# Mutating a helical minibinder against MIX23

The target was Protein MIX23 from Strongyloidea nematodes. Its binding site was a long, mostly helical surface, with hydrophobic side chains scattered among charged ones.

Target sequence: MSSSAQVDCKDLAAFMTRLGALRKADDSVIIELNDALPTQSFHPKNSRATCEHVGKRLAELQLERIALIERCLSENQQQENSVPQGTMEARLLRNTIRQIRAEFEVEEIIGARTRKAVDERCGKIF

Starting binder, 69 residues with two helices: NPSRREELREFRRAYEILVAQAPQLEDALAESLRRAGKDEDAVAAAVAELRRRYGKVAQRFLDRFPELQ

Backbone model:
Amino acid sequence: MSSSAQVDCKDLAAFMTRLGALRKADDSVIIELNDALPTQSFHPKNSRATCEHVGKRLAELQLERIALIERCLSENQQQENSVPQGTMEARLLRNTIRQIRAEFEVEEIIGARTRKAVDERCGKIF
Amino acid sequence: NPSRREELREFRRAYEILVAQAPQLEDALAESLRRAGKDEDAVAAAVAELRRRYGKVAQRFLDRFPELQ
């Protein structure tokens, strides 16, 4: 519950490791969904509980990733603003900012995957 | 000496992605809860809370770059 999950945003490798762990957790929830709701399994109570758990967990994980990306982008931008232009430090920070910003594009792809997975397993049954 | 204009363009693209993701995440949550048998009041409450938390993240972005408003 504490700040133990707080990543040092100045450390790009630490940021990417934390983001990757959150993305891996997302993958594990999708695997859980697929394992719990195979095509031949239909216990309506289990299906409902599984869809609720998965939907909430995926939303929590994506929100946590988005918040992490936003925080680290802002912190590196603030640090870039305090460094003289044209220095090696400024160039490294700009590179870090570009890499962090690009992770929003990856999140867009993951979000589409999530929507599809939930629709396929928890959508209407016809 | 990269211009402020180029920096704003890059951050505008990031903000646009962030904003576009919110309704998709909300829809996915709503559908999963409806399939779980939750009534519309429970669905609306969960979506509203997600929207609130997401909105805080989006607002922190705008606070850094008020020119995007």

All structures and effects on binding were computational predictions, and none was measured. Each step mutated the template, meaning the best design up to that point.

## Step 1: Pro2Arg/Ala14Pro

The predicted effect of Pro2Arg/Ala14Pro was to improve binding. In the binder's N-terminal loop, Pro2 had no stable partner, whereas Arg2 formed a salt bridge with target Glu80 and lay against target Arg94, despite their like charges. In helix 1, Pro14 kept alanine's contacts with target Arg101 and Phe104, while binder Glu10 switched its salt bridge from target Arg98 to Arg101. Either mutation may have helped, and both entered the template.

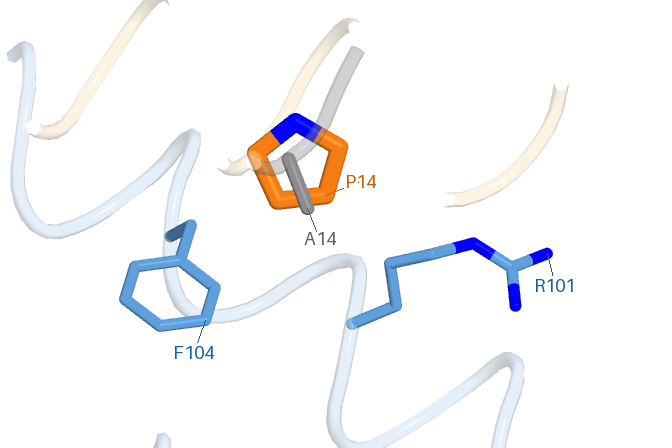
Ala14Pro beside target Arg101 and Phe104, with the old side chain gray, the new one orange and target residues blue. The close-ups each come from a single predicted structure, whose polar contacts are dashed; the description keeps to bonds found in a majority of the models.

## Step 2: Glu10Asp/Ala36Tyr/Leu50Val

Glu10Asp/Ala36Tyr/Leu50Val seemed to diminish predicted affinity sharply and was dropped. The original residues had touched target Arg101, Arg48 and Glu52, and Leu63, respectively. The variant could not be placed reliably, so lost reach at Asp10 or Val50 and crowding by Tyr36 were only possibilities.

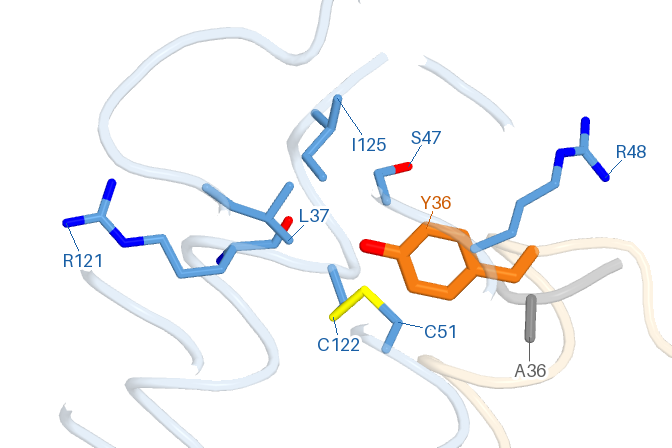
Ala36Tyr overlaid on the template's pose, near target Arg48, Cys51 and Cys122.

## Step 3: Ile17Val/Gln24Leu/Leu50Phe

Modelling placed Ile17Val/Gln24Leu/Leu50Phe far below the template, which was kept. Ile17 had spanned target Phe104, Glu105 and Glu108, but the shorter valine reached only Phe104. Leu24 stayed against target Arg115, and Phe50 added target Ala59 to its Leu63 contact. Thinner packing at position 17 may have contributed, though it was not tested alone.

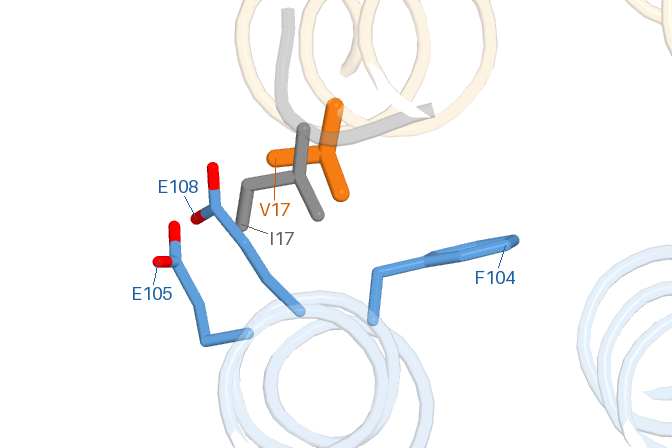
Ile17Val beside target Phe104, Glu105 and Glu108.

## Step 4: Ala28Asn/Arg60His

Ala28Asn/Arg60His was predicted to reduce binding greatly and was discarded. In helix 1, position 28 exchanged target Val118 for Arg115. In helix 2, His60 made a hydrogen bond to target Glu70 where arginine had made a salt bridge. Losing that charge pair and putting a polar amide near a valine were both plausible costs.

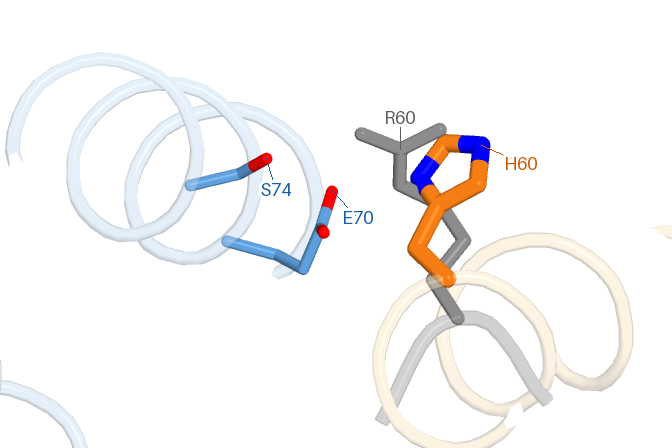
Arg60His beside target Glu70 and Ser74.

## Step 5: Ala28Met

Ala28Met appeared to enhance computed affinity and joined the template. Alanine had reached only target Val118, while methionine also met Leu58, Ala59 and Arg115. Its long, flexible, nonpolar side chain probably filled space between the target's helices, which the short, polar asparagine of step 4 was poorly suited to do.

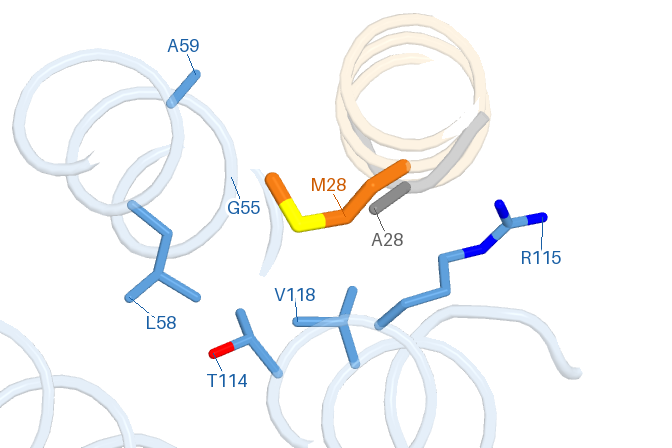
Ala28Met among target Leu58, Ala59, Arg115 and Val118.

## Step 6: Tyr54Phe/Phe65Tyr

The prediction put Tyr54Phe/Phe65Tyr about level with the template, so neither mutation was adopted. Phe54 preserved tyrosine's packing against target Leu63 and Ile66, suggesting that the ring mattered more than the hydroxyl. In the binder's C-terminal loop, Tyr65 only grazed target Gln77, on which phenylalanine had rested.

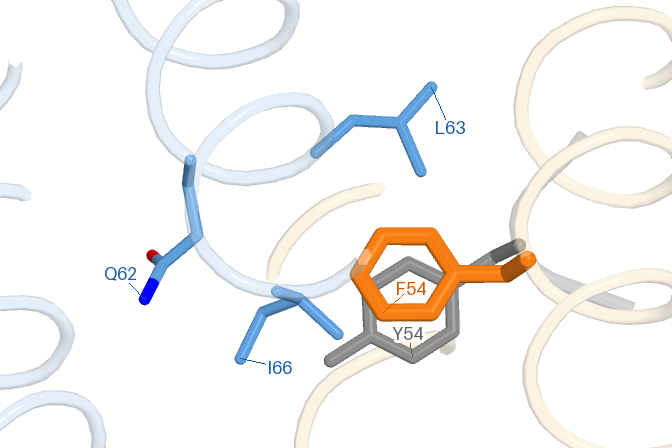
Tyr54Phe beside target Gln62, Leu63 and Ile66.

## Step 7: Arg2Glu/Leu29Met

The expected effect of Arg2Glu/Leu29Met was much weaker binding, and the template stood. Glu2 lost arginine's salt bridge to target Glu80 and its packing with Arg94, while Met29 touched target Lys56 just as leucine had. The charge reversal was the likelier cause, although binder Arg53 also lost its salt bridge to target Glu60.

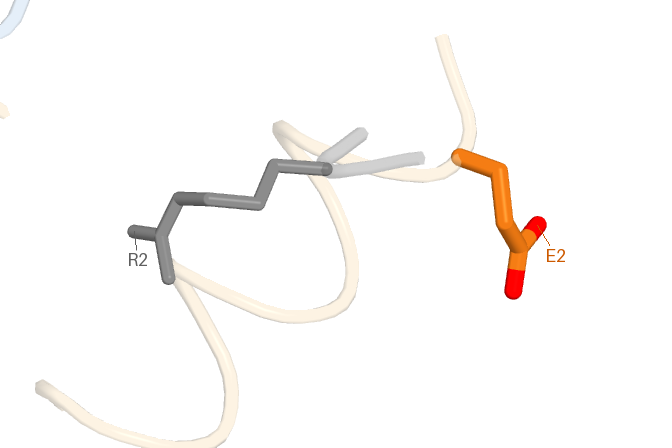
Arg2Glu, with the earlier binder overlaid on the new pose and no target residue near enough to draw.

## Step 8: Glu7Ser/Phe11Met/Leu50Glu

Glu7Ser/Phe11Met/Leu50Glu seemed to cut modelled affinity severely and was set aside. Glu7 had only brushed the target, but Phe11 had rested on target Leu73 and Gln77, and Leu50 on target Leu63. Removing an aromatic ring or putting a charge against leucine could have hurt, but no dependable pose emerged to show it.

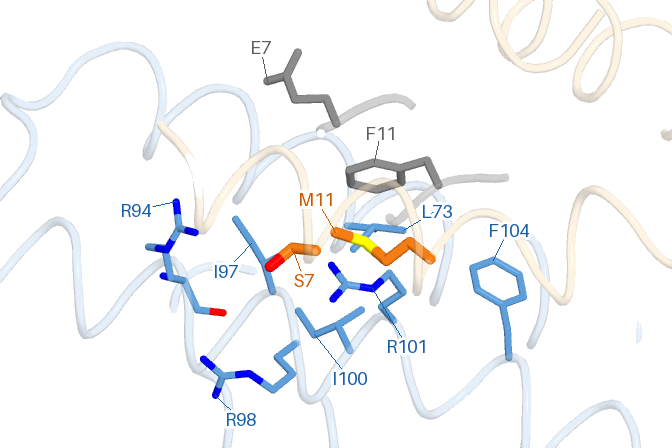
Phe11Met and Glu7Ser overlaid on the template's pose, near target Leu73, Arg94, Ile97 and Arg101.

## Step 9: Leu25Asp/Ser32Leu/Ala42Glu

Computation ranked Leu25Asp/Ser32Leu/Ala42Glu above the template, and all three mutations were carried forward. Ser32 had skimmed the surface, whereas Leu32 settled against target Cys51, Val118 and Ile125. Nearby, binder Met28 gained target Phe126. Asp25 largely gave up leucine's contacts with target Ala59 and Gln62, and position 42 had no lasting contact before or after. The hydrophobic packing of Leu32 offered a plausible explanation, but no variant isolated it.

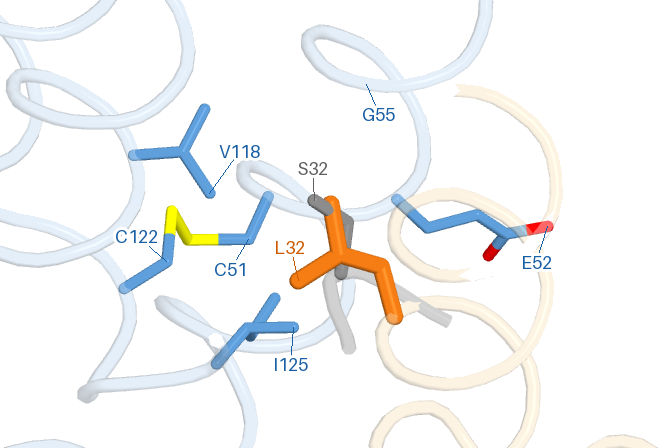
Ser32Leu among target Cys51, Val118, Cys122 and Ile125.

## Step 10: Gln24Leu

Gln24Leu was predicted to weaken binding greatly and was rejected. In this template, Gln24 both lay against target Arg115 and hydrogen-bonded to it, while leucine kept only the packing. The amide's polar interaction probably mattered, and a new salt bridge from binder Asp25 to the same arginine did not compensate.

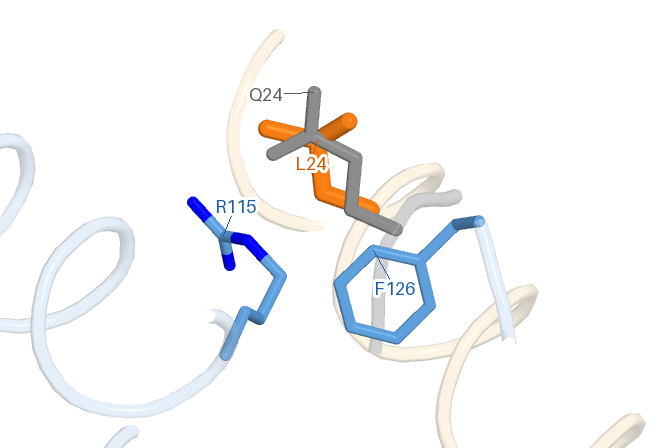
Gln24Leu beside target Arg115 and Phe126.

## Step 11: Asn1Ser/Gln24Leu/Arg53Lys

Asn1Ser/Gln24Leu/Arg53Lys appeared to lower computed affinity steeply, leaving the template unchanged. The original residues had contacted target Gln85, Arg115 and Leu63, respectively, and the variant's placement was uncertain. Gln24Leu had been costly alone, but that did not clear the other two mutations.

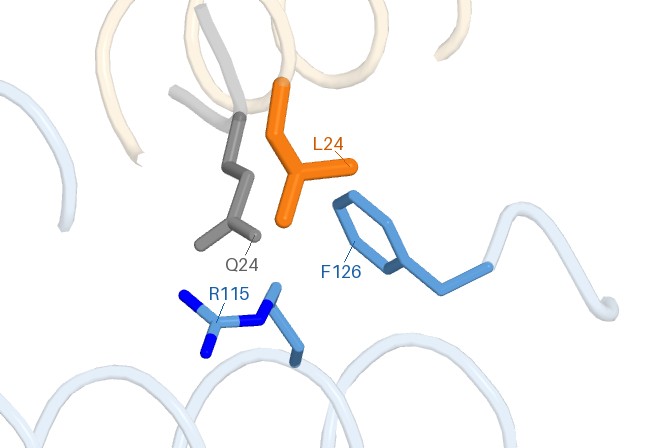
Gln24Leu overlaid on the template's pose, near target Arg115 and Phe126.

## Step 12: Arg2Asn/Gln21Leu/Arg64Tyr

Modelling put Arg2Asn/Gln21Leu/Arg64Tyr far beneath the template, and it was dropped. Arg2 had paired with target Glu80, Gln21 had touched target Gln62, and Arg64 had hydrogen-bonded to target Gln77. Disrupting these polar partnerships may have been responsible, but without a trustworthy pose the cause stayed open.

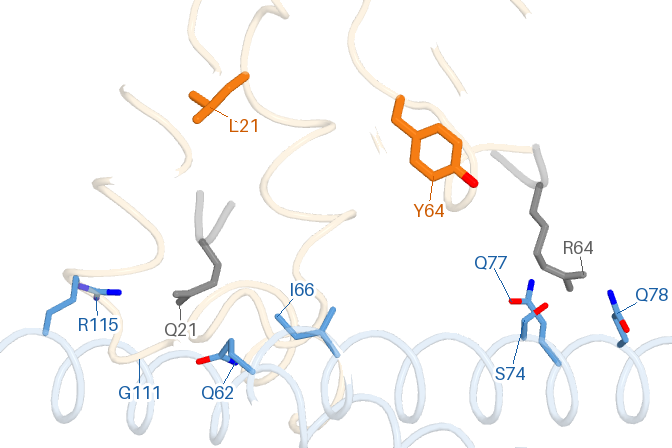
Arg64Tyr and Gln21Leu overlaid on the template's pose, near target Gln62, Ile66, Ser74 and Gln77.

## Step 13: Leu33Met

Leu33Met did essentially nothing to predicted binding and was not kept. Both side chains leaned on target Glu52 from late in helix 1, suggesting that either nonpolar residue of this size could serve.

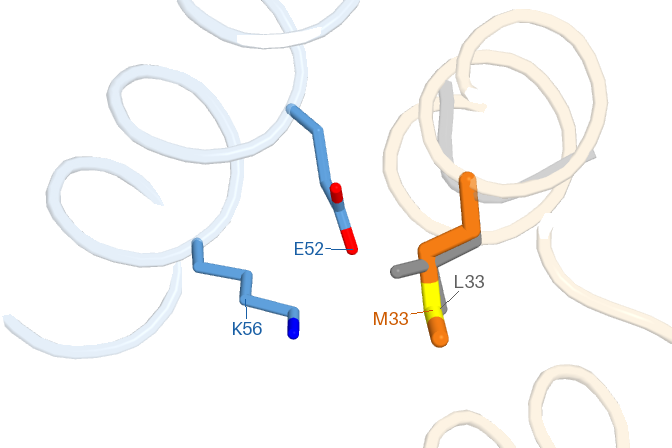
Leu33Met beside target Glu52 and Lys56.

## Step 14: Asn1Ser/Arg35Gly/Arg53Lys

Asn1Ser/Arg35Gly/Arg53Lys seemed to diminish modelled affinity greatly and was discarded. Arg35 had lain against target Arg48 and hydrogen-bonded to the target backbone at Cys122, Gly123 and Lys124. Glycine, lacking a side chain, made only glancing contact with target Arg48 and Phe126. Ser1 lost target Gln85, while Lys53 still met target Leu63. The missing hydrogen bonds were conspicuous, but their share of the loss was unknown.

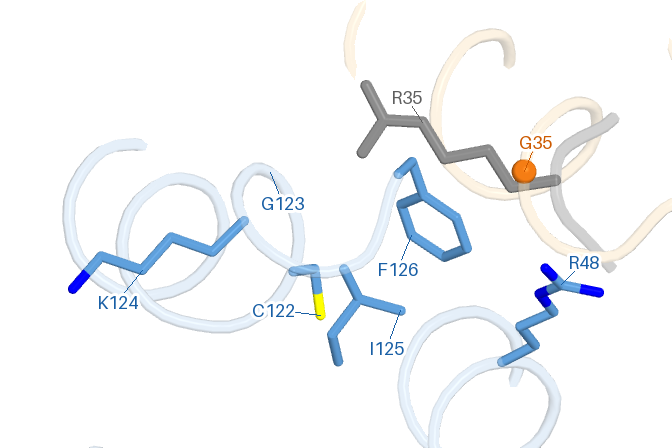
Arg35Gly beside target Arg48 and the stretch from Cys122 to Phe126.

## Step 15: Asn1Ser/Glu7Gln/Arg35Gly

The prediction placed Asn1Ser/Glu7Gln/Arg35Gly far below the template, which was retained. No reliable complex emerged. Glu7 had hardly reached target Asn81, so suspicion fell more on replacing Asn1, which touched target Gln85, and Arg35, which held the target's backbone. Glycine may also have destabilized helix 1.

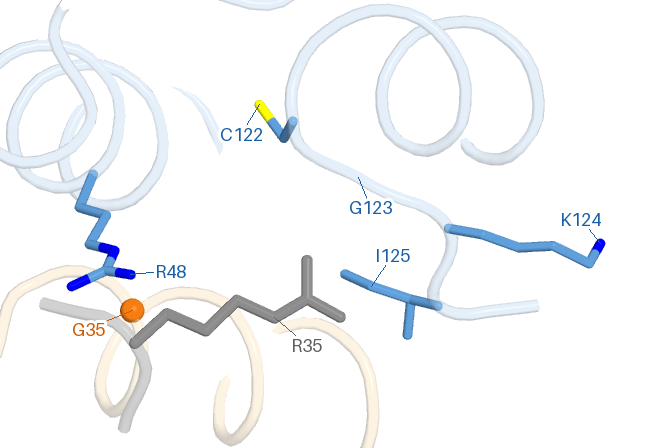
Arg35Gly overlaid on the template's pose, near target Arg48, Cys122, Gly123 and Lys124.

## Step 16: Asn1Ser/Arg53Lys

The computed effect of Asn1Ser/Arg53Lys was to reduce binding greatly, and it was not adopted. Asn1 had rested on target Gln85, whereas Ser1 only brushed it and target Asn81. Lys53 kept arginine's contact with target Leu63. These small differences did not explain so large a loss. Still, the pair was damaging by itself, so step 14 could not be blamed on Arg35Gly alone.

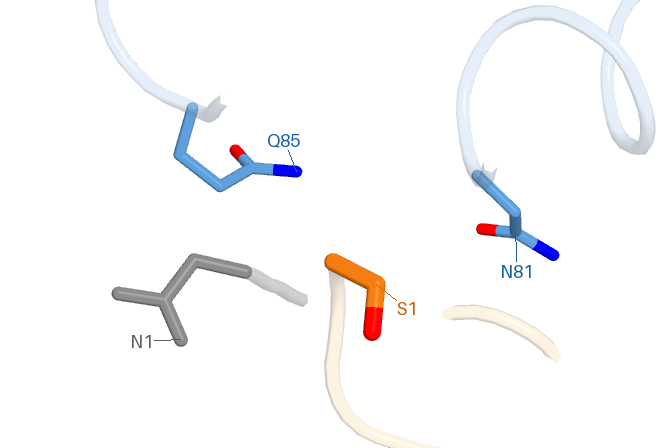
Asn1Ser near target Asn81 and Gln85, with the earlier binder overlaid on the new pose.

## The resulting design

The best design came from step 9 and was predicted to bind far better than the start, with a confidently modelled interface. It carried Pro2Arg/Ala14Pro/Leu25Asp/Ala28Met/Ser32Leu/Ala42Glu.

Final sequence: NRSRREELREFRRPYEILVAQAPQDEDMLAELLRRAGKDEDEVAAAVAELRRRYGKVAQRFLDRFPELQ

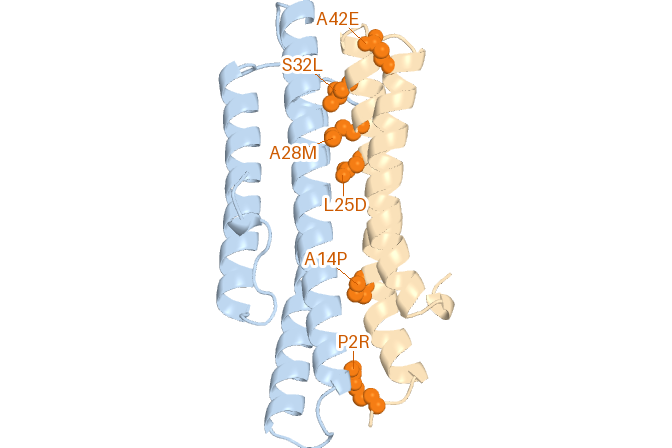
The final complex, with the target pale blue, the binder pale orange and the mutated side chains as orange spheres.

## What MIX23 wanted from a binder

The predictions favored sizeable nonpolar side chains at binder positions 28 and 32, facing target Val118, Ile125 and Phe126, together with a hydrogen-bonding glutamine at 24 for target Arg115. Met28 and Gln24 had the clearest support, because each was tested by a single mutation.

On evidence from combined mutations, the favored designs also held Arg2 and Arg60 opposite target Glu80 and Glu70, Glu10 opposite target Arg101, and Arg35 against the target's C-terminal backbone. Binder Phe11 covered target Leu73, while Pro14 and Ile17 covered target Phe104. Methionine at 33 and phenylalanine at 54 were tolerated without gain.

The predictions argued against leucine at 24 and the seemingly mild Asn1Ser/Arg53Lys pair. They also disfavored combinations that removed arginine at 2, 35 or 60, shortened Ile17, or replaced Leu50.